Interviewer: The target is a PQQ-like beta-propeller repeat protein from the PVC group, possibly one domain of it.
Target sequence: MTAGHGLWRLSKGSNVSSPVYHDGHLYFAHENLGVVNCVEARTGKIVYEERLTPSPGQIYSSPVLADGKLYYVSRRGSVFVLAAKPTFEQLARNDLGDRTTFNASPALADGRLLLRSDQFLYCIGQ
Starting nanobody, numbered straight along the chain: QVQLQESGGGLVQAGGSLRLSCTVSGRTGNIKLMGWFRQAAGKGREFVAAMSRYGIIEYHTDSVKGRFTISKDSAKNTMYLQMNSLKPEDTAVYYCAHSNEYSGPDDPKKYVNWGQGTQVTVSS

Predicted complex (target, then binder):
Amino acid sequence: MTAGHGLWRLSKGSNVSSPVYHDGHLYFAHENLGVVNCVEARTGKIVYEERLTPSPGQIYSSPVLADGKLYYVSRRGSVFVLAAKPTFEQLARNDLGDRTTFNASPALADGRLLLRSDQFLYCIGQ
Amino acid sequence: QVQLQESGGGLVQAGGSLRLSCTVSGRTGNIKLMGWFRQAAGKGREFVAAMSRYGIIEYHTDSVKGRFTISKDSAKNTMYLQMNSLKPEDTAVYYCAHSNEYSGPDDPKKYVNWGQGTQVTVSS
């Protein structure tokens, strides 16, 4: 802990998803830059700030934490899977290819992520 | 090797404003933080502000809170320090620097390359 050192903050004009807390850390994505962050929750110190590959486009939703993994869902229906730990590790990317008028109500069931579009319910697991 | 060059220093009256620039070139792929430090005569280097590589997260020392703003223009590979409401106590040589680590944004020992510095003098 470093006493007497200023406060951290998001830069003016940076839009990020609401963060998800896990094991002392906050995880979030920048809405437009294709960048994901992990910061220490107590101090705000950056653990990683890394670009998703390939570029996700926009990510408006918070990541979903499940079974040791973080799921970042882009507006185009791409799901980026990262390890839920304070080391950047992109595990997978799955493209759903669906454009939806259903607001996704992400849910976890038996270790699987459920995403809803206007036409389908997608079950993403493992 | 990363090269850093500051500009924009000078003499300004108390209460005035000044914008410093730091142009970055070379092998920038490992940069994690960019920071501003200052050194008054007879003192060590003092942390002023830093920002993360993509400009998402900023840090400031308490003494400049509300008066100094760090920013960047990625297209020009340039970091800025906007200094408003300047005080004689802000008189120093200002340095930009970079770190290849996210830890210790306020620790000058974590910064690996430094610019040559630019003098800021604030008169009463």
């Amino acid at each position: 802990m470093t006493a007497g050192h200023g406060l951290w903050r998001l830069s003016k004009g940076s839009n990020v998803s609401s963060p998800v807390y896990h094991d002392g850390h906050l995880y979030f994505a920048h809405e437009n830059l294709g960048v994901v962050n992990c910061v220490e929750a107590r101090t705000g110190k950056i653990v990683y700030e890394e670009r998703l590959t390939p570029s996700p486009g926009q990510i408006y939703s918070s990541p979903v934490l499940a079974d040791g993994k973080l799921y970042y869902v882009s507006r185009r229906g791409s799901v980026f899977v990262l390890a839920a730990k304070p080391t950047f590790e992109q595990l997978a990317r799955n493209d759903l290819g669906d454009r939806t008028t259903f607001n996704a109500s992400p849910a976890l069931a038996d270790g699987r992520l459920l995403l809803r579009s206007d036409q389908f319910l997608y079950c993403i697991g493992q | 090797q990363v090269q850093l060059q500051e500009s924009g220093g000078g003499l300004v009256q108390a209460g005035g404003s000044l914008r410093l620039s730091c142009t970055v070139s070379g092998r920038t792929g490992n940069i994690k933080l960019m920071g501003w430090f200052r050194q008054a005569a007879g003192k060590g280097r003092e942390f002023v502000a830093a920002m993360s590589r993509y400009g998402i997260i900023e840090y400031h020392t308490d003494s400049v809170k509300g008066r100094f703003t760090i920013s960047k223009d990625s297209a020009k590979n340039t970091m800025y320090l906007q200094m408003n409401s300047l005080k004689p106590e802000d008189t120093a040589v200002y340095y930009c620097a970079h770190s290849n680590e996210y830890s210790g944004p306020d620790d000058p020992k974590k910064y690996v390359n430094w610019g040559q510095g630019t003098q800021v003098t604030v008169s009463s």
Nothing here has been tested at the bench: the structures and the effects on binding are all computed.

Interviewer: Before I put G55H plus I56M, both in CDR2, on the order sheet, tell me: does the pair hurt binding to the target?

Designer: No, the prediction is that it helps, so both mutations go into the template. The binder's Gly55 offers only a backbone hydrogen bond to the target's Ser11. His55 keeps that, adds one from its side chain, and also reaches Ser14 through its backbone. Ile56 lies against His30, Leu33, Val35 and Glu49 of the target; Met56 keeps the backbone pairing with Ser11 but shifts towards Val16, Phe28, Ala29 and Asn37. A long, flexible, nonpolar side chain probably suits that stretch, though the two mutations aren't separated here.

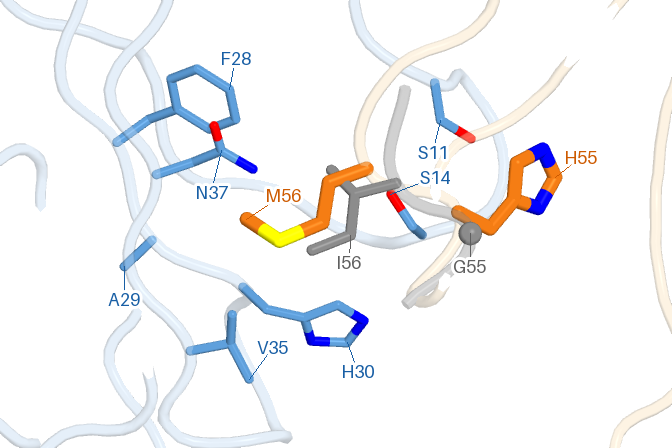
Close-up of I56M and G55H beside the target's Ser11, Ser14, Phe28, Ala29, His30, Val35 and Asn37, with old side chains in gray, new ones in orange and target residues in blue. Here and below, any dashes link polar atoms that lie close in one sampled model; the description keeps to bonds found in a majority of the models.

Interviewer: Next is G29A, in CDR1. Assuming that variant were built, would it beat the template at binding the target?

Designer: Probably not; the two are predicted to be even, and the template stays as it is. Neither Gly29 nor Ala29 of the binder has a lasting contact with the target. One extra methyl group out there likely has nothing to gain or lose.

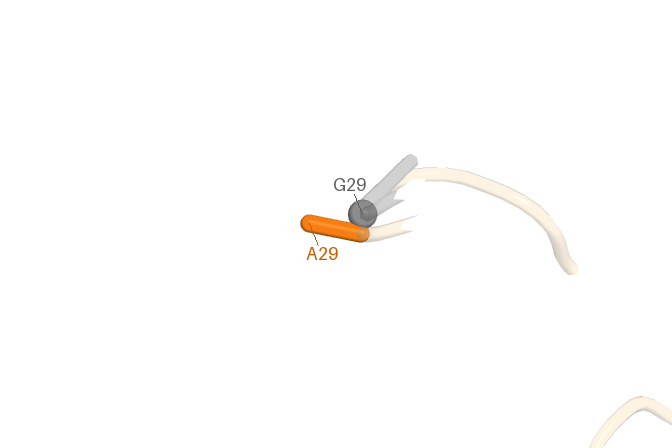
Close-up of G29A, where no target residue is close enough to be drawn.

Interviewer: Does binding survive Y54A, in CDR2, intact?

Designer: Yes, and it's expected to improve, so Ala54 joins the template. That's surprising on contacts alone. Tyr54 of the binder touches the target's Leu33, Val35 and Glu49, while Ala54 keeps only Glu49, adding a backbone hydrogen bond to it. Around it, Ser52 gains a hydrogen bond to Glu49 and Met56 gains contacts with Val36 and Glu49, but Tyr102 loses its hydrogen bond to Glu49. Perhaps the smaller side chain lets its neighbors settle better; the contacts don't prove it.

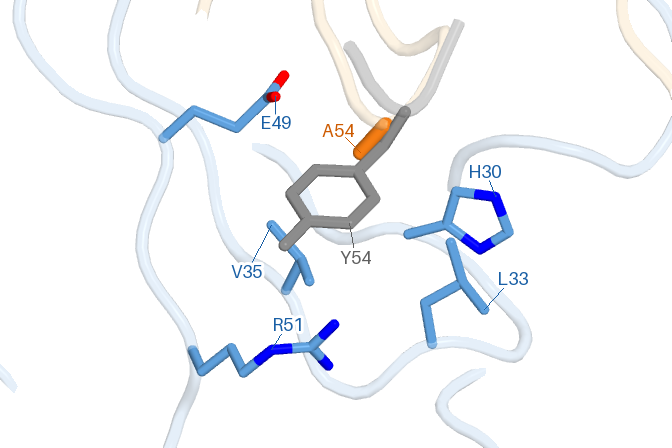
Close-up of Y54A with the target's His30, Leu33, Val35, Glu49 and Arg51.

Interviewer: Does L33I, in CDR1, compromise binding relative to the template?

Designer: No, it's predicted to match it, and the template doesn't change. Leu33 of the binder only grazes the target's Ile46, and Ile33 does the same. The two side chains are equally greasy and almost the same size, which probably explains the tie.

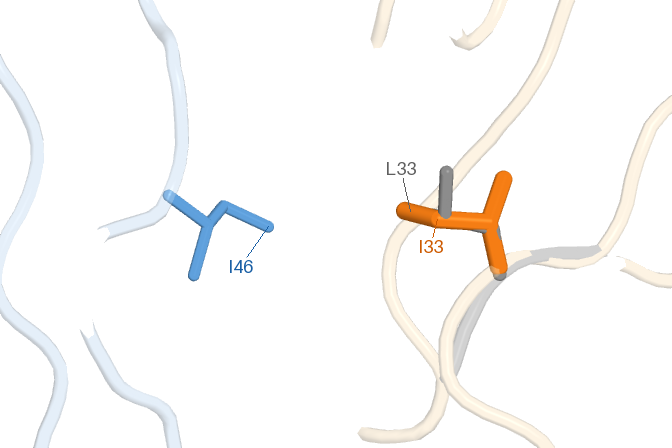
Close-up of L33I with the target's Ile46.

Interviewer: Before I put A54Y, M56I, G104V and D106Y on the order sheet, tell me: does the set hurt binding? The first two are in CDR2, the others in CDR3.

Designer: Yes, binding is predicted to suffer, and all four are dropped. Tyr54 regains Val35 and Arg51 of the target. Ile56, however, gives up Val16, Phe28, Ala29, Val36 and Asn37, along with one of Met56's backbone hydrogen bonds to Ser11. Position 104 touches nothing either way, and position 106 trades the target's Thr2 for His5. The shrunken contact at 56 is a plausible cause, but four mutations together can't settle it.

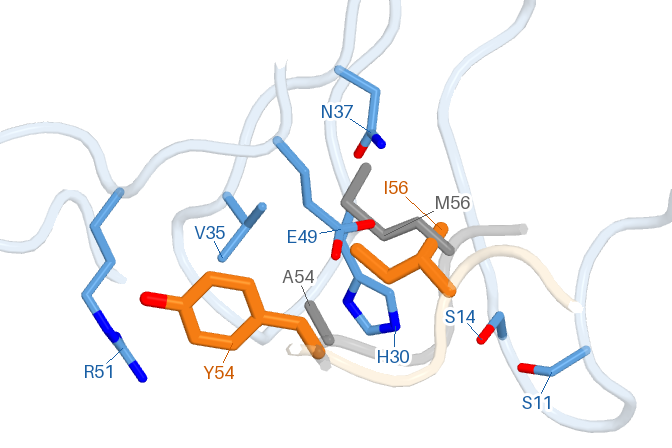
Close-up of M56I and A54Y with the target's Ser11, Ser14, His30, Val35, Asn37, Glu49 and Arg51.

Interviewer: Assuming the Y102G variant, a CDR3 change, were built, would it beat the template?

Designer: Probably not; it's predicted to fall far short, so Tyr102 stays. In the template, the binder's Tyr102 rests against the target's Ile46. Gly102 has no side chain to do that. It gains a backbone pairing with Ile46, and neighboring Ser103 now touches Lys45, but neither appears to compensate. The likely reason is the lost side-chain contact.

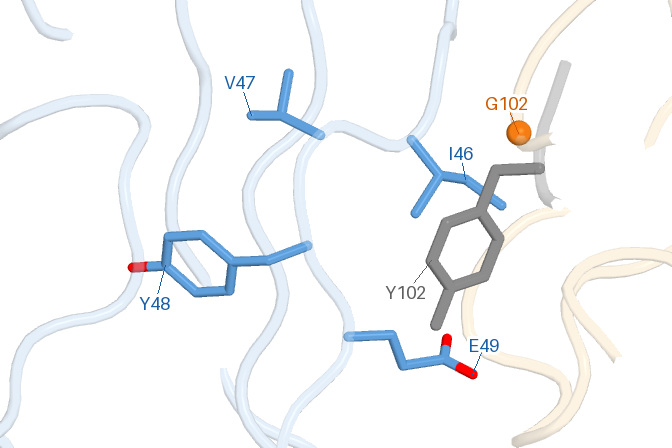
Close-up of Y102G with the target's Ile46, Val47, Tyr48 and Glu49.

Interviewer: Does binding survive R53K and Y59K, both in CDR2, intact?

Designer: No, the model has it weakening sharply, and neither is kept. Lys53 holds the same backbone hydrogen bond to the target's Glu49 that Arg53 has. Tyr59 sits on Trp8 and hydrogen-bonds to the backbone of Gly44; Lys59 still touches Trp8, plus Gly6 and Leu7, but loses the Gly44 bond. Nearby, the binder's Glu58 loses its salt bridge with the target's Arg9. Adding a positive charge close to Arg9 is probably unwelcome, though the pair isn't tested apart.

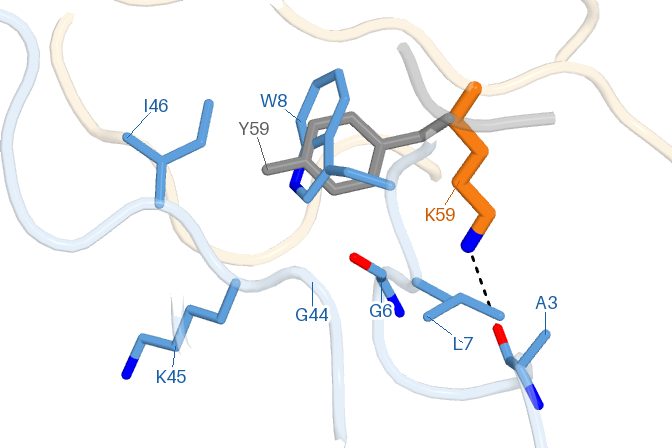
Close-up of Y59K with the target's Ala3, Gly6, Leu7, Trp8, Gly44, Lys45 and Ile46.

Interviewer: Does the set A54H, I57E, E58H and Y102E compromise binding relative to the template? That's three in CDR2 and one in CDR3.

Designer: Yes, it's predicted to compromise it badly, and none is carried forward. The model can't place this variant on the target with any confidence, so there are no new contacts to read. What's at stake is clear from the template: Ile57 touches the target's Trp8, Val39 and Ile46, Glu58 pairs with Arg9, and Tyr102 meets Ile46. Putting a charged glutamate where Ile57 has nonpolar company is a likely problem, but the blame can't be divided.

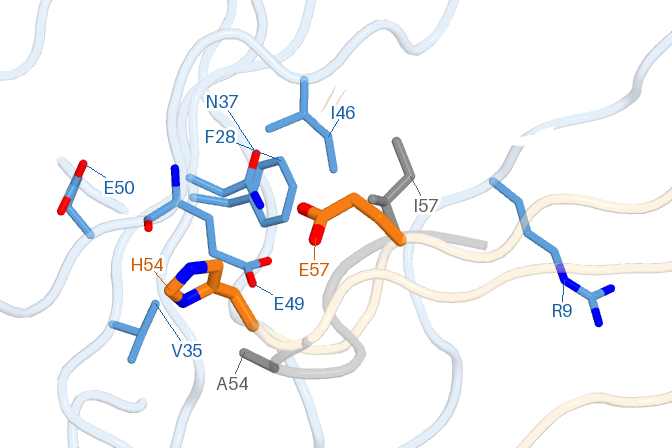
Close-up of I57E and A54H, with the variant laid onto the earlier design's pose, near the target's Arg9, Phe28, Val35, Asn37, Ile46, Glu49 and Glu50.

Interviewer: Before I put M56I on the order sheet by itself, tell me: does it hurt binding to the target?

Designer: Yes, binding is predicted to suffer heavily, so Met56 stays. Being alone, this mutation carries the whole effect. Ile56 keeps a backbone pairing with the target's Ser11 and still meets His30 and Val35, and it picks up Leu33. It loses Val16, Phe28, Ala29, Val36, Asn37 and Glu49. Isoleucine is just as nonpolar but shorter and branched, so it probably can't cover as much of this surface.

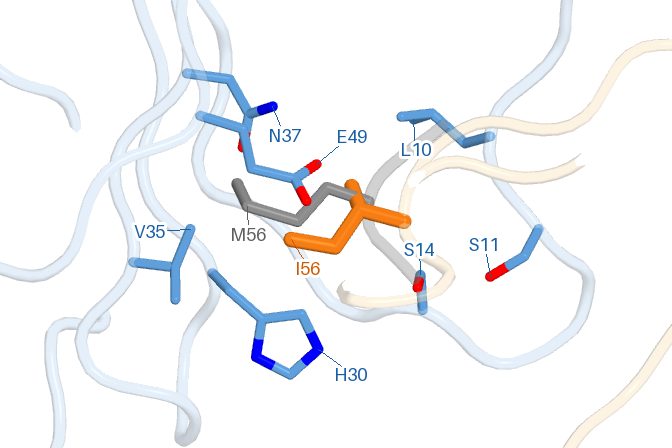
Close-up of M56I with the target's Leu10, Ser11, Ser14, His30, Val35, Asn37 and Glu49.

Interviewer: Assuming a variant with L33M, Y102S, G104R and P105A were built, would it beat the template? One is in CDR1, three in CDR3.

Designer: Probably not; the forecast is a large drop, and the template stands. Once more the model finds no placement it trusts, so the new contacts are unknown. In the template, binder positions 104 and 105 have no lasting contact with the target, and Leu33 has only a slight one with Ile46. Tyr102 has the most to lose, so trading its ring for a small serine is a reasonable suspect, not a proven one.

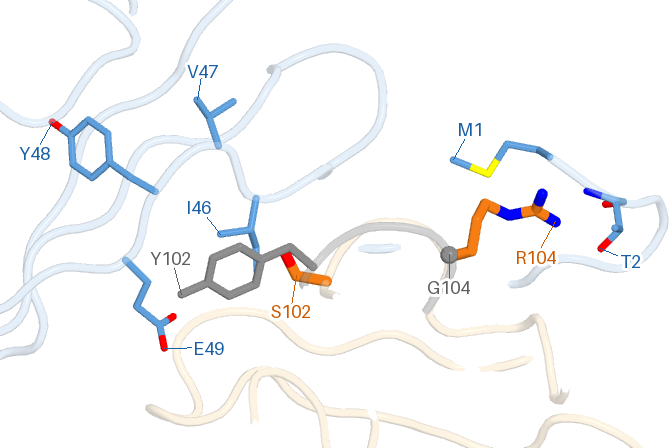
Close-up of Y102S and G104R with the target's Met1, Thr2, Ile46, Val47, Tyr48 and Glu49.

Interviewer: Does binding survive P105H, in CDR3, intact?

Designer: Yes, intact by prediction, with no gain either, so Pro105 remains. Neither proline nor histidine makes a durable contact with the target here. The side chain probably spends its time in water, where a polar histidine is acceptable.

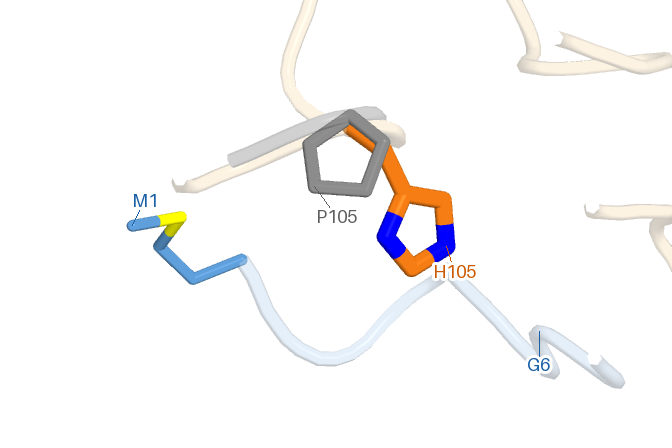
Close-up of P105H with the target's Met1 and Gly6.

Interviewer: Does G104R, this time on its own in CDR3, compromise binding relative to the template?

Designer: No, it's expected to match it, and Gly104 is retained. Arg104 is much larger than glycine and charged, yet it finds no steady partner on the target. That likely explains the tie. It also suggests G104R isn't what sinks the earlier set with Y102S, at least not by itself.

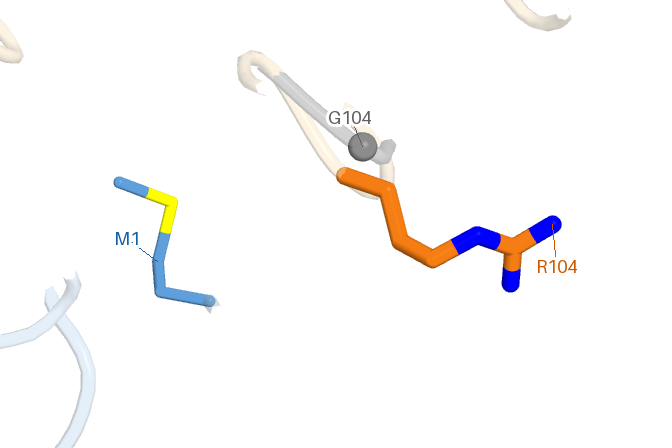
Close-up of G104R with the target's Met1.

Interviewer: Before I put G104K on the order sheet, tell me: does it hurt binding?

Designer: No, it's essentially neutral in the prediction, and the template keeps Gly104. Lys104 brushes the target's Met1, where glycine touches nothing. So slight a contact is probably worth little.

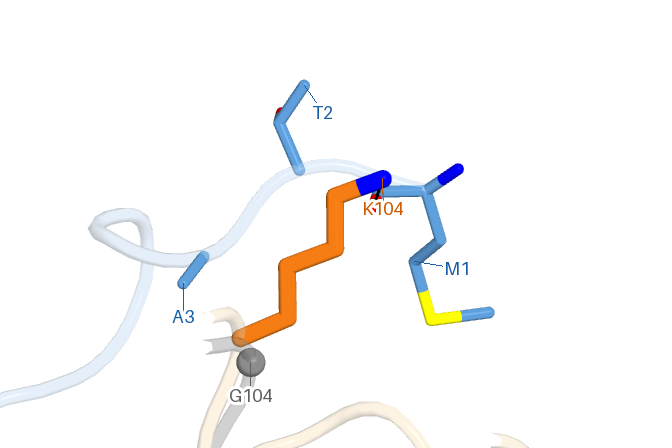
Close-up of G104K with the target's Met1, Thr2 and Ala3.

Interviewer: Assuming a variant with L33I, S52N, A54Y and P105H were built, would it beat the template? That covers CDR1, CDR2 twice, and CDR3.

Designer: Most likely, yes, according to the model, and all four enter the template. Asn52 keeps Ser52's hydrogen bond to the target's Glu49 and adds contact with Ile46. Tyr54 is back against Leu33, Val35 and Glu49, and the binder's Tyr102 regains a hydrogen bond to Glu49. Met56 gives up Val36 and Glu49.

L33I and P105H are each predicted neutral alone, so the gain probably involves S52N, A54Y or the combination. Tyr54 may suit the interface better with Asn52 beside it, but no variant isolates that.

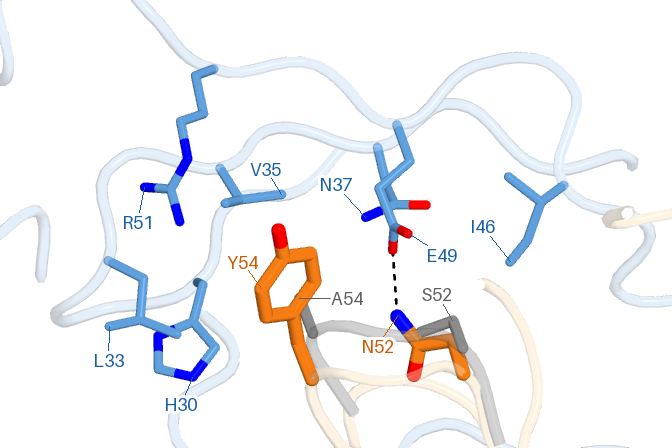
Close-up of A54Y and S52N with the target's His30, Leu33, Val35, Asn37, Ile46, Glu49 and Arg51.

Interviewer: Does binding survive Y54F, H55G, M56I and K110Y intact? Three sit in CDR2 and the last in CDR3.

Designer: No, it's predicted to weaken, and the template is unchanged. Phe54 reproduces Tyr54's contacts with the target's Leu33, Val35 and Glu49, and position 110 touches nothing before or after. Gly55 loses His55's side-chain hydrogen bond to Ser11. Ile56 gains Ser14 but loses Ala29 and Asn37. Arg53 even gains a salt bridge with Glu49, which evidently isn't enough. Since M56I is predicted to hurt by itself in the earlier template, it's a likely contributor here; H55G may be another.

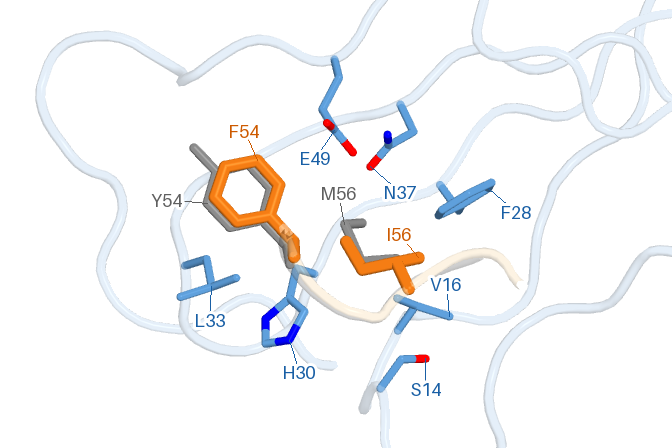
Close-up of M56I and Y54F with the target's Ser14, Val16, Phe28, His30, Leu33, Asn37 and Glu49.

Interviewer: Does Y59H in CDR2 with Y102V in CDR3 compromise binding relative to the template?

Designer: Yes, severely, by the model's estimate, and both are rejected. His59 keeps every listed contact of Tyr59: Trp8, Gly44 and the hydrogen bond to Gly44's backbone. Val102 still touches the target's Ile46 and Glu49 but can't hydrogen-bond to Glu49 through its nonpolar side chain. That loss may matter, yet the contacts look too well preserved to account for so large a drop.

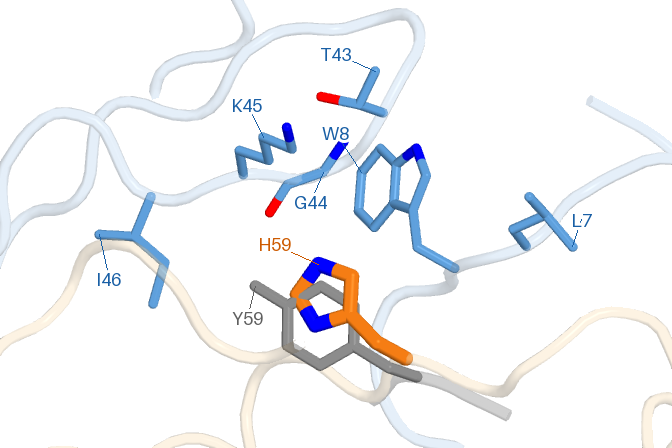
Close-up of Y59H with the target's Leu7, Trp8, Thr43, Gly44, Lys45 and Ile46.

Interviewer: Before I put Y102N on the order sheet, tell me: does it hurt binding to the target?

Designer: No, it's predicted to be essentially neutral, so Tyr102 stays. Asn102 is smaller and has no ring, but it still touches the target's Ile46 and still hydrogen-bonds to Glu49. Keeping both interactions probably offsets the lost bulk. An aromatic ring, then, doesn't look essential at this position.

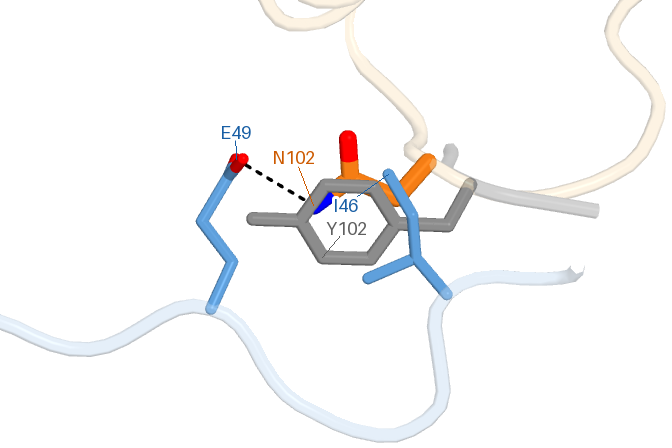
Close-up of Y102N with the target's Ile46 and Glu49.

Interviewer: Assuming the variant with N52R and I57L, both in CDR2, were built, would it beat the template?

Designer: Probably not; it's predicted to fall far short, and neither is adopted. The model has no trustworthy placement for it. In the template, Asn52 touches the target's Ile46 and hydrogen-bonds to Glu49, while Ile57 meets Trp8, Phe28, Val39 and Ile46. Swapping isoleucine for leucine is mild on paper, and an arginine near Glu49 might even sound attractive. The contacts don't explain the failure, or say which mutation drives it.

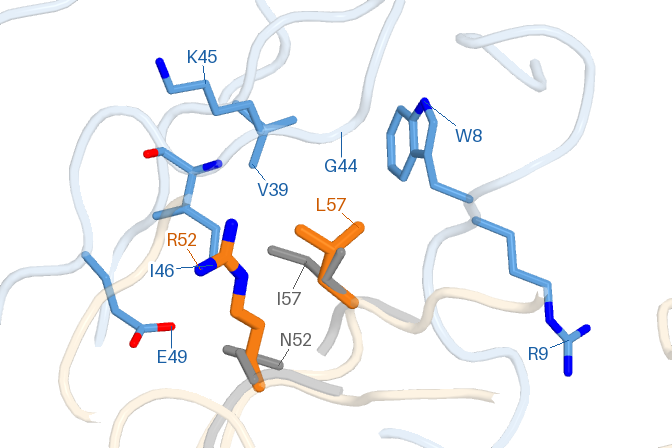
Close-up of I57L and N52R, with the variant laid onto the earlier design's pose, near the target's Trp8, Arg9, Val39, Gly44, Lys45, Ile46 and Glu49.

Interviewer: So which design finishes as the overall best?

Designer: The template as it now stands: the starting nanobody with L33I, S52N, G55H, I56M and P105H. Position 54 is tyrosine again. It's predicted to bind far better than the start, with a confidently modelled interface.
Final nanobody: QVQLQESGGGLVQAGGSLRLSCTVSGRTGNIKIMGWFRQAAGKGREFVAAMNRYHMIEYHTDSVKGRFTISKDSAKNTMYLQMNSLKPEDTAVYYCAHSNEYSGHDDPKKYVNWGQGTQVTVSS

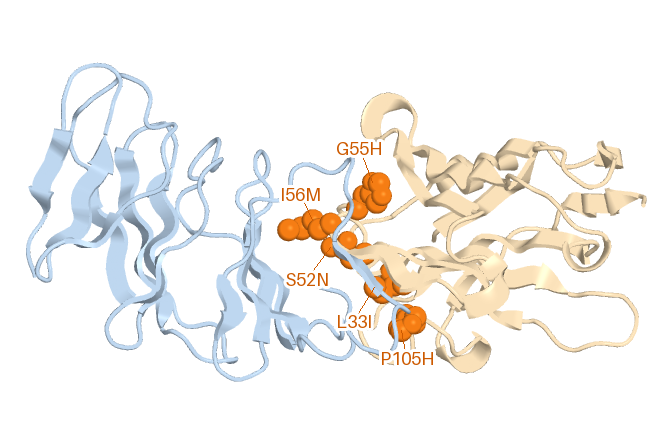
The whole final complex, with the target in pale blue, the binder in pale orange and the side chains that differ from the start shown as orange spheres.

Interviewer: What does this target want from a binder?

Designer: The predictions favor a CDR2 that carries most of the interface, with CDR3 helping at one point. Position 56 gives the clearest lesson: a long, flexible, nonpolar methionine beside the target's Val16, Phe28, Ala29 and His30. Isoleucine there is predicted to cost a lot alone, and both sets containing it also do worse.

At 102, the predictions favor a side chain that reaches Ile46 and hydrogen-bonds to Glu49. Tyrosine and asparagine both manage; glycine is the one to avoid. Valine, serine and glutamate appear only in failing combinations, so their own costs are unknown.

Elsewhere, the advice is more tentative. Keep nonpolar isoleucine at 57, by Trp8 and Ile46, and acidic Glu58 opposite Arg9. Keep Tyr59 on Trp8 and Gly44, and be wary of adding positive charge there. Changes at these three positions fail only in company. His55, bonding to Ser11, and Asn52, bonding to Glu49, both arrive in winning sets, so their separate worth isn't established. Position 54 depends on context: alanine helps in one template, and tyrosine returns with a later gain.

Positions 29, 33, 104 and 105 tolerate the single changes tried but return nothing for them. The predictions favor spending effort on the CDR2 contacts instead, and testing mutations singly wherever a combination leaves the cause open.